Changing a minibinder against a ferredoxin-type protein

The target was a 4Fe-4S ferredoxin-type domain-containing protein from a Dependentiae bacterium, possibly just one domain of it. The site was a helical surface rich in charged side chains, with an exposed phenylalanine among them. All structures and outcomes here came from a prediction model, and real binding may differ.

The target sequence: MVMIPRALSNLVDVCNACILSCKRCIEAADECDKSSSSDECESGREFFIEASQQCIKDCELCIKICEEMIIQFNNDKHMSADDLEVLHRGVKTLGECVRICKESLDRCERNVECKTASRAAGAICDDAIKACDEWVELCEKHDSAHSARNL

The starting binder, 94 residues long: NSEVRKYFIAIAFAVFVIRESRTFTPEEREIAEMDKEERERLARFVAENPEFKEKFDRLLAKKKERGMTLREFVQSPEFREVLIELVRAFRESQ

Computed backbone of the complex, before any changes:
């Protein structure tokens, strides 16, 4: 039981970092899309490359921490079918975000269709933020229920 | 416009890099708390203020000449000093 609160805290922490990284990626994609001059396009491309690298890293960590938590909760049988569905749905969304951001990063590094690629990454980052928000809400629900039982 | 965008990109990335820190000086905290709209106004302030425009353009030219990444650029002491001075002047102009 004590280890379950730590797993919830760990997931919340990585989700919050992932949300920030996804917001950064969305802003970078928008600036890349709006760029018109040669210098703006170079700077916008650099911004997106940096943002997408961090976004990929944070999303991958979120998936890893979530999968570790799923295993721990299944062993202790604390997870409802609905909660498990929310977690698995989020893993799928974050995995798609990683895949799209990796492809977009590669295209921008090669300077091939970076504006189109960055727009696709920005769009999936919106979905990734929603997935992380759902996971944070789920973790807070479980933490509140645990605390109430220890009254 | 397009000239403002290059300033906005550098400022926006600098804010994101500063936010990665666990601790802040008072100046860094003020910068880290700027939202997108404030960063856009700050970028326009650079373009409209000849002294800051000259300083910013000189720094960007050095970045290109030295082949610096955007991260190396926004972390450089030269850029950080100008950014802190800029934010102070911007706040005083409000």
């Amino acid at each position: 039981m004590v280890m379950i609160p730590r797993a919830l805290s760990n997931l919340v922490d990585v989700c919050n970092a992932c949300i920030l990284s996804c917001k950064r990626c969305i802003e970078a994609a928008d600036e890349c899309d709006k760029s018109s001059s040669s210098d703006e396009c170079e700077s916008g491309r650099e911004f997106f490359i940096e943002a997408s690298q961090q976004c990929i890293k944070d999303c991958e960590l979120c998936i890893k921490i979530c999968e570790e938590m799923i295993i721990q909760f299944n062993n202790d049988k604390h997870m409802s079918a609905d909660d498990l569905e929310v977690l698995h749905r989020g893993v799928k969304t974050l995995g798609e975000c990683v895949r799209i951001c990796k492809e977009s990063l590669d295209r921008c590094e090669r300077n091939v269709e970076c504006k189109t690629a960055s727009r696709a990454a920005g769009a999936i980052c919106d979905d990734a933020i929603k997935a992380c928000d759902e996971w944070v809400e789920l973790c807070e629900k479980h933490d509140s229920a645990h605390s109430a039982r220890n009254l | 416009n397009s000239e403002v965008r290059k300033y906005f990109i550098a400022i926006a990335f600098a804010v994101f890099v500063i936010r990665e820190s666990r601790t802040f000086t008072p100046e860094e905290r003020e910068i880290a708390e700027m939202d997108k709209e404030e960063r856009e106004r700050l970028a326009r302030f650079v373009a409209e203020n000849p002294e800051f425009k000259e300083k910013f353009d000189r720094l960007l030219a050095k970045k290109k000449e030295r082949g610096m990444t955007l991260r190396e650029f926004v972390q450089s002491p030269e850029f950080r000093e100008v950014l802190i001075e800029l934010v102070r002047a911007f706040r005083e102009s409000q």

The binder's first helix ran along the site. Its I9, A12 and F13 gathered around target F47, F8 lay against target E31, and F16 rested on target R24 and E27. From the fifth helix, binder L70 also reached target F47, and salt bridges ringed this patch. Each mutant was compared with the parent sequence, meaning the best design up to that point.

The mutant E3A/F16S ranked lower than the starting design. Binder E3 had only grazed target E40, and alanine made no lasting contact. F16 had covered target R24 and E27, whereas serine kept packing and hydrogen bonding with R24 but no longer reached E27. Binder R5 also lost its salt bridge to target E40. A ring can lie along the carbon stems of long charged side chains, and serine was probably too small to do so as fully.

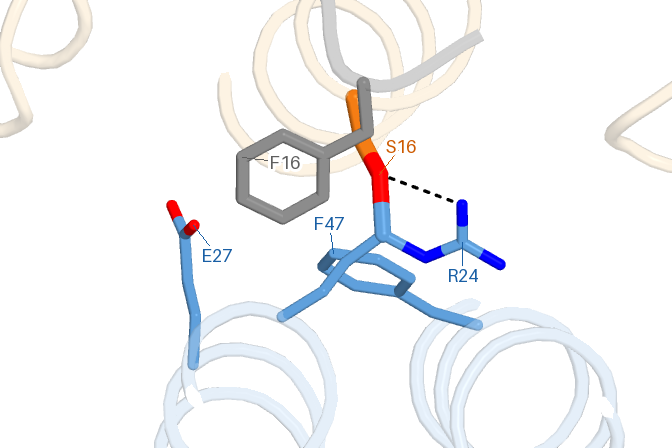
F16S beside target R24, E27 and F47, with the old side chain in gray, the new one in orange and target residues in blue. Each close-up shows one of several predicted models, with close polar atoms joined by dashes; the text follows the consensus of the predictions, so the two can differ.

With S2R/F8V/F13P, predicted affinity fell. Binder position 2 stayed at the fringe, and V8 still met target E31. Proline at 13 kept the phenylalanine's contact with target F47 but not with E50, and binder I9 came away from target E31 and F47. Proline lacks the backbone hydrogen that a helix needs, so it may have distorted this stretch.

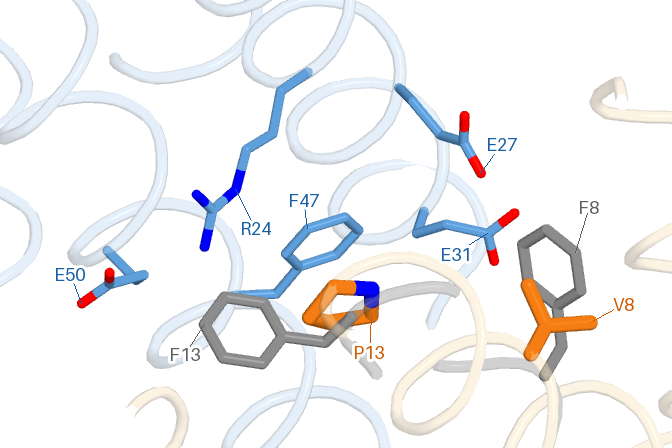
F13P and F8V with target R24, E27, E31, F47 and E50.

R5H/F16L/L70N scored far below the parent sequence, and the model could not place it reliably. Binder R5 had formed salt bridges with target E31 and E40, F16 had covered target R24 and E27, and L70 had rested on target E46 and F47. Histidine is shorter than arginine and mostly neutral, leucine has no ring, and asparagine is polar, so any of these changes could have hurt.

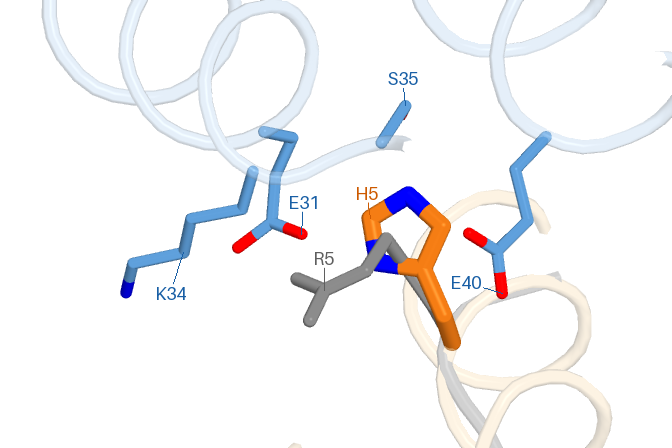
R5H laid onto the parent's pose, near target E31, K34, S35 and E40.

The calculation disfavored I9L/F16M. Binder I9 had sat among target E31, S43 and F47; leucine kept E31 and S43 but touched E40 in place of F47. Methionine at 16 left target R24 and E27 for F47 and A51. Both changes preserved hydrophobic character, which suggested that shape mattered too.

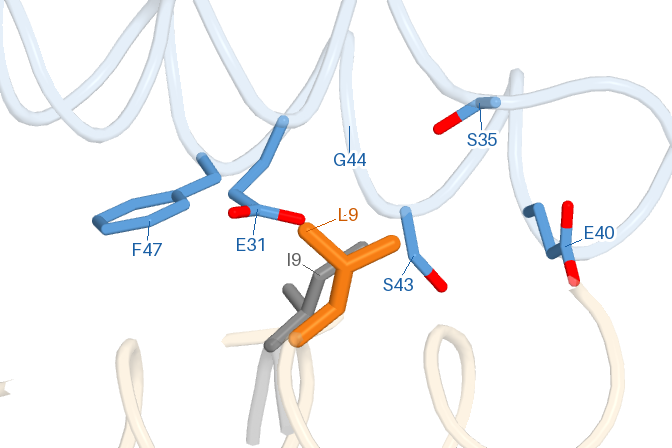
I9L among target E31, S35, E40, S43, G44 and F47.

For K64M/L70T, predicted affinity dropped sharply, and no dependable complex emerged. Methionine removed the charge with which binder K64 had paired with target D39. Threonine put a shorter, partly polar side chain where L70 had covered target E46 and F47. Their effects could not be separated.

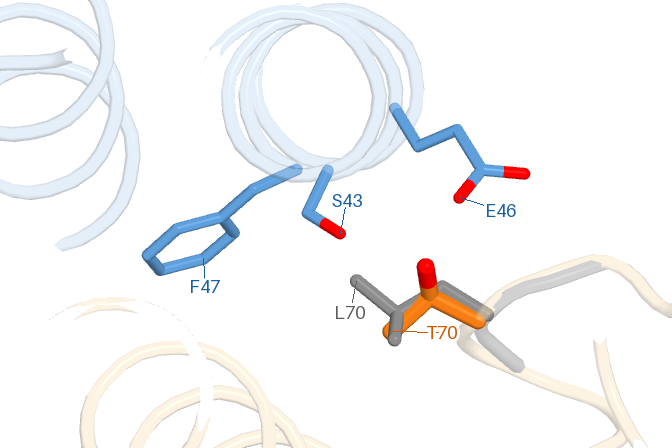
L70T placed on the parent's pose, beside target S43, E46 and F47.

S2K/K63Y ranked much lower, with its position on the target uncertain. Binder S2 had merely brushed target S36 and E40, while K63 had formed a salt bridge with target E46. Tyrosine cannot supply that positive charge, a plausible cost, though the lysine added at 2 may also have contributed.

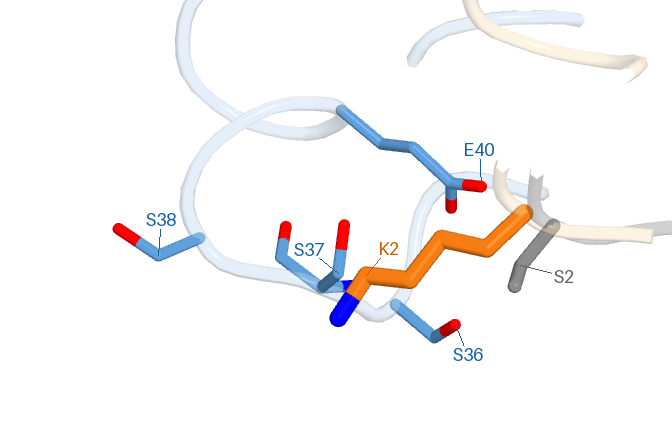
S2K overlaid on the parent's pose, near target S36, S37, S38 and E40.

R5E/F13H scored below the parent sequence. Reversing the charge at binder position 5 removed the salt bridges to target E31 and E40 and set one acid close to another, target E31. Histidine at 13 kept the phenylalanine's contacts with target F47 and E50. Repulsion at position 5 was therefore the more obvious explanation.

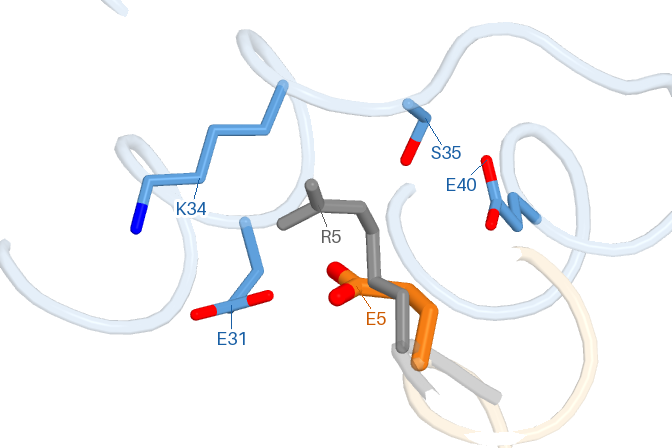
R5E with target E31, K34, S35 and E40.

S2G/E3K/L70F ranked about level with the parent sequence, which was retained. Binder positions 2 and 3 still only skimmed target E40. Phenylalanine at 70 kept the contact with target E46, gave up F47 and made a backbone hydrogen bond to E50, while binder F16 picked up target L20 and K23. The gains and losses appeared to cancel.

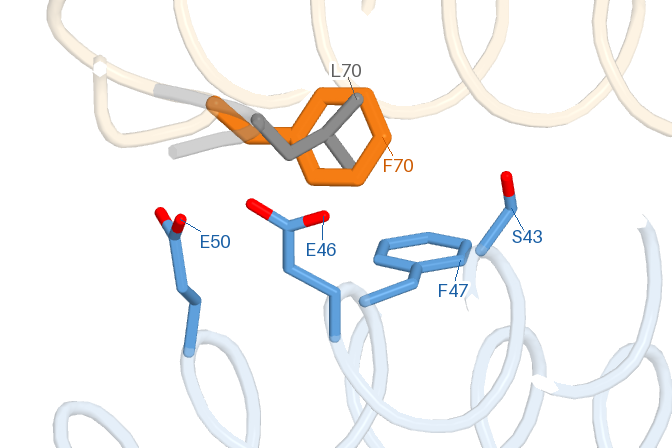
L70F next to target S43, E46, F47 and E50.

Predicted affinity fell with A12L/F13L, whose placement was unreliable. Binder A12 and F13 had both pressed against target F47, with F13 also reaching E50. Leucine may have been too bulky for the alanine's space, or a poor replacement for the ring at 13.

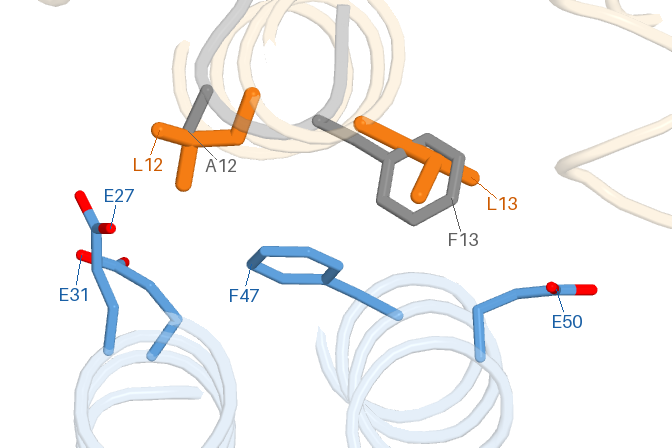
F13L and A12L with target E27, E31, F47 and E50.

F16W/V82T scored far above the starting design and became the parent sequence. Where phenylalanine had covered target R24 and E27, tryptophan spread over K23, R24 and F47 and made a hydrogen bond to E27. Its larger ring, which carries a hydrogen bond donor, seemed well suited to this mixed surface. Binder L70 gained a backbone hydrogen bond to target E46, while R5 lost its salt bridge to target E40. Binder position 82 had no lasting target contact before or after, but an indirect effect through the fold could not be excluded.

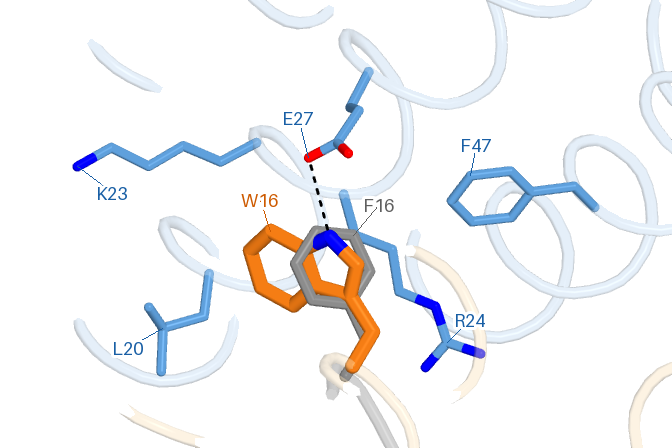
F16W against target L20, K23, R24, E27 and F47.

With F13E/W16F/V17A, predicted affinity rose greatly, and this mutant took over as parent. Binder F13 had rested on target F47 and E50. Glutamate still touched F47 and added a salt bridge to target R24, despite lying near the like charge of E50. Position 16, a phenylalanine again, covered target K23, R24 and E27, and position 17 stayed out of steady contact. Binder S2 gained a backbone hydrogen bond to target E40 and binder R19 met target L20, while the salt bridges from binder K64 to target D39 and binder R71 to target E50 disappeared. The new pairing with R24 was an attractive explanation, since proline, histidine and leucine could not offer it, but no mutant tested it alone. Tryptophan was evidently not required.

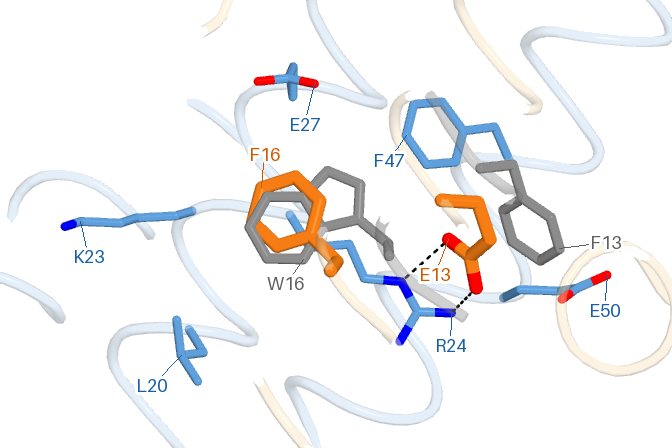
W16F and F13E with target L20, K23, R24, E27, F47 and E50.

The calculation strongly disfavored F8M/E20R/L70F and gave it no trustworthy position. Binder F8 had lain on target E31, and L70 on target E46 and F47. Binder E20 had touched target L20 and paired with R24, so arginine there would have faced another positive charge. That was a reasonable suspect, especially as L70F had appeared earlier in a neutral mutant, although the parent had since changed.

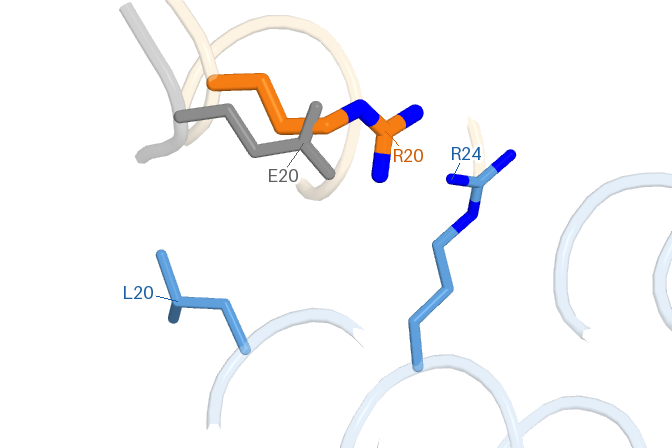
E20R laid onto the parent's pose, beside target L20 and R24.

K6H/I9N ranked far lower. Binder K6 had hardly met target S43, whereas histidine touched it and hydrogen bonded to target D39. Asparagine at 9 hydrogen bonded to target S43 and stayed against F47, but lost the isoleucine's packing on E31 and S43. Binder E13 also slipped off target F47. The new hydrogen bonds apparently did not repay the loss of nonpolar packing.

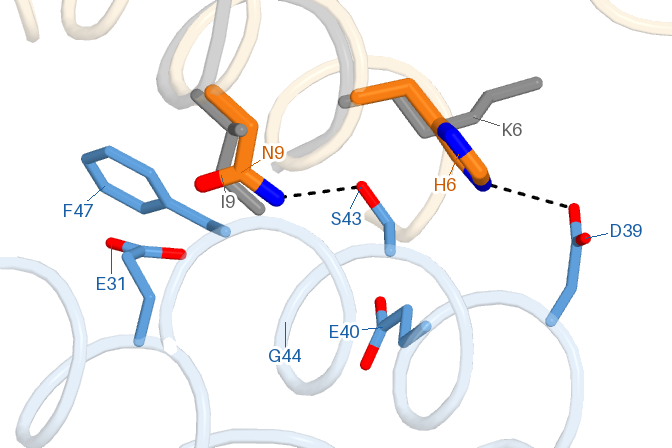
I9N and K6H with target E31, D39, E40, S43, G44 and F47.

Predicted affinity fell steeply for E20V/R22H, and the model found no convincing arrangement. Valine removed the salt bridge from binder E20 to target R24, and its branching close to the backbone tends to suit helices poorly. Binder R22, in a loop, had only glanced off target D13. These contacts did not establish which change was responsible.

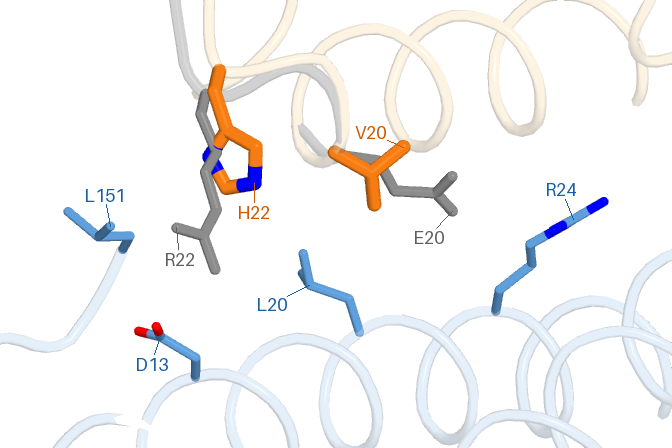
E20V and R22H placed on the parent's pose, near target D13, L20, R24 and L151.

I9W/F16T scored far below the parent sequence and could not be positioned with confidence. Tryptophan was probably too large for the space binder I9 had filled among target E31, S43 and F47. Threonine, meanwhile, took away the ring that had covered target K23, R24 and E27.

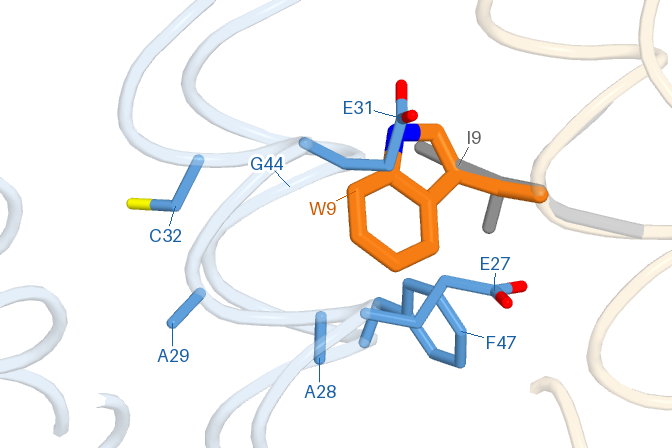
I9W overlaid on the parent's pose, among target E27, A28, A29, E31, C32, G44 and F47.

R19S/E20A ranked higher and was carried forward. Serine at binder position 19 touched target L20, as arginine had. Alanine at 20 only grazed L20 and gave up the salt bridge to target R24, and binder L70 lost its contacts with target E46. The contacts did not explain the gain. They did show that this salt bridge was dispensable with binder E13 present, so its loss alone was unlikely to explain the valine and arginine mutants. Perhaps small side chains fitted better at this end of the helix.

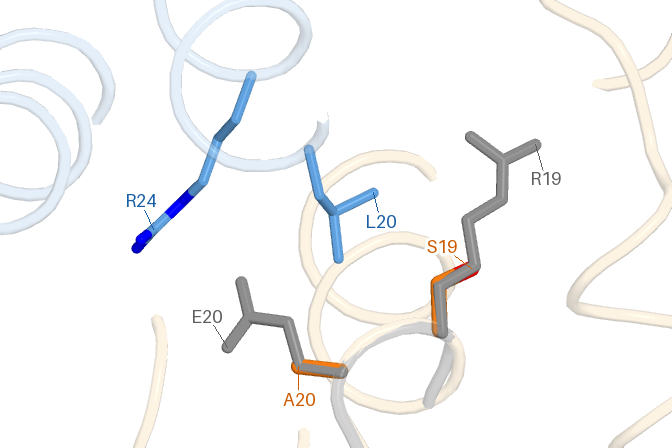
E20A and R19S beside target L20 and R24.

N1F/I9L was heavily disfavored by the calculation. Binder N1 had brushed target E40, and phenylalanine found no stable partner. Leucine at 9 touched the same target residues as isoleucine, E31, S43 and F47, but binder A12 lost target F47 and binder S2 lost its backbone hydrogen bond to target E40. A subtle shift of the helix may have been responsible, and either change could have caused it.

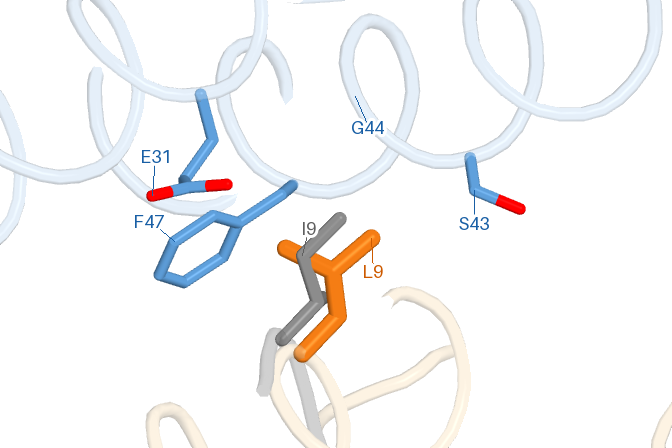
I9L with target E31, S43, G44 and F47.

The best design overall was thus the R19S/E20A mutant, which differed from the start by F13E/V17A/R19S/E20A/V82T. It ranked far above the starting design, and its interface was predicted with confidence.

The final binder sequence: NSEVRKYFIAIAEAVFAISASRTFTPEEREIAEMDKEERERLARFVAENPEFKEKFDRLLAKKKERGMTLREFVQSPEFRETLIELVRAFRESQ

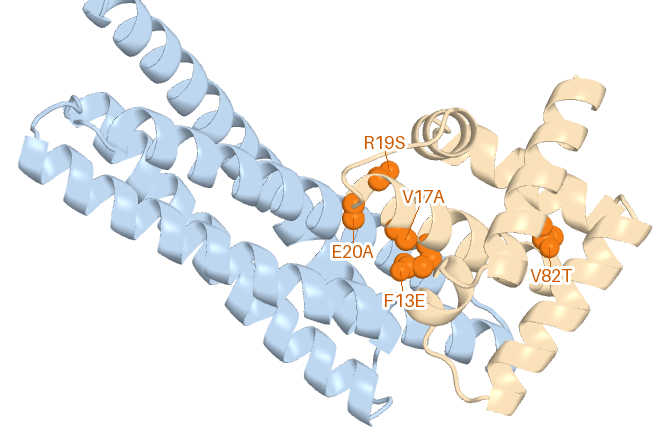
The whole final complex, with the target in pale blue, the binder in pale orange and the side chains that differ from the start as orange spheres.

Since changes always came in groups, the lessons remained inferences. The predictions favored close nonpolar packing around target F47, supplied by isoleucine at binder position 9, a small alanine at 12 and leucine at 70. They favored an aromatic ring at binder position 16, lying across target K23 and R24, and the best design kept another at 8, against target E27 and E31. Glutamate at binder position 13 paired with target R24, with small side chains at 19 and 20 near target L20. Around the edge, binder R5, K36, R39 and K63 offered positive charges to target E31, D30, E27 and E46, respectively.

The calculation disfavored mutants that replaced binder I9, even with leucine, enlarged A12, put proline at 13 or removed the ring at 16. It also disfavored those that lost the positive charge at 5 or 63, placed arginine or valine at 20, or put a small polar residue at 70.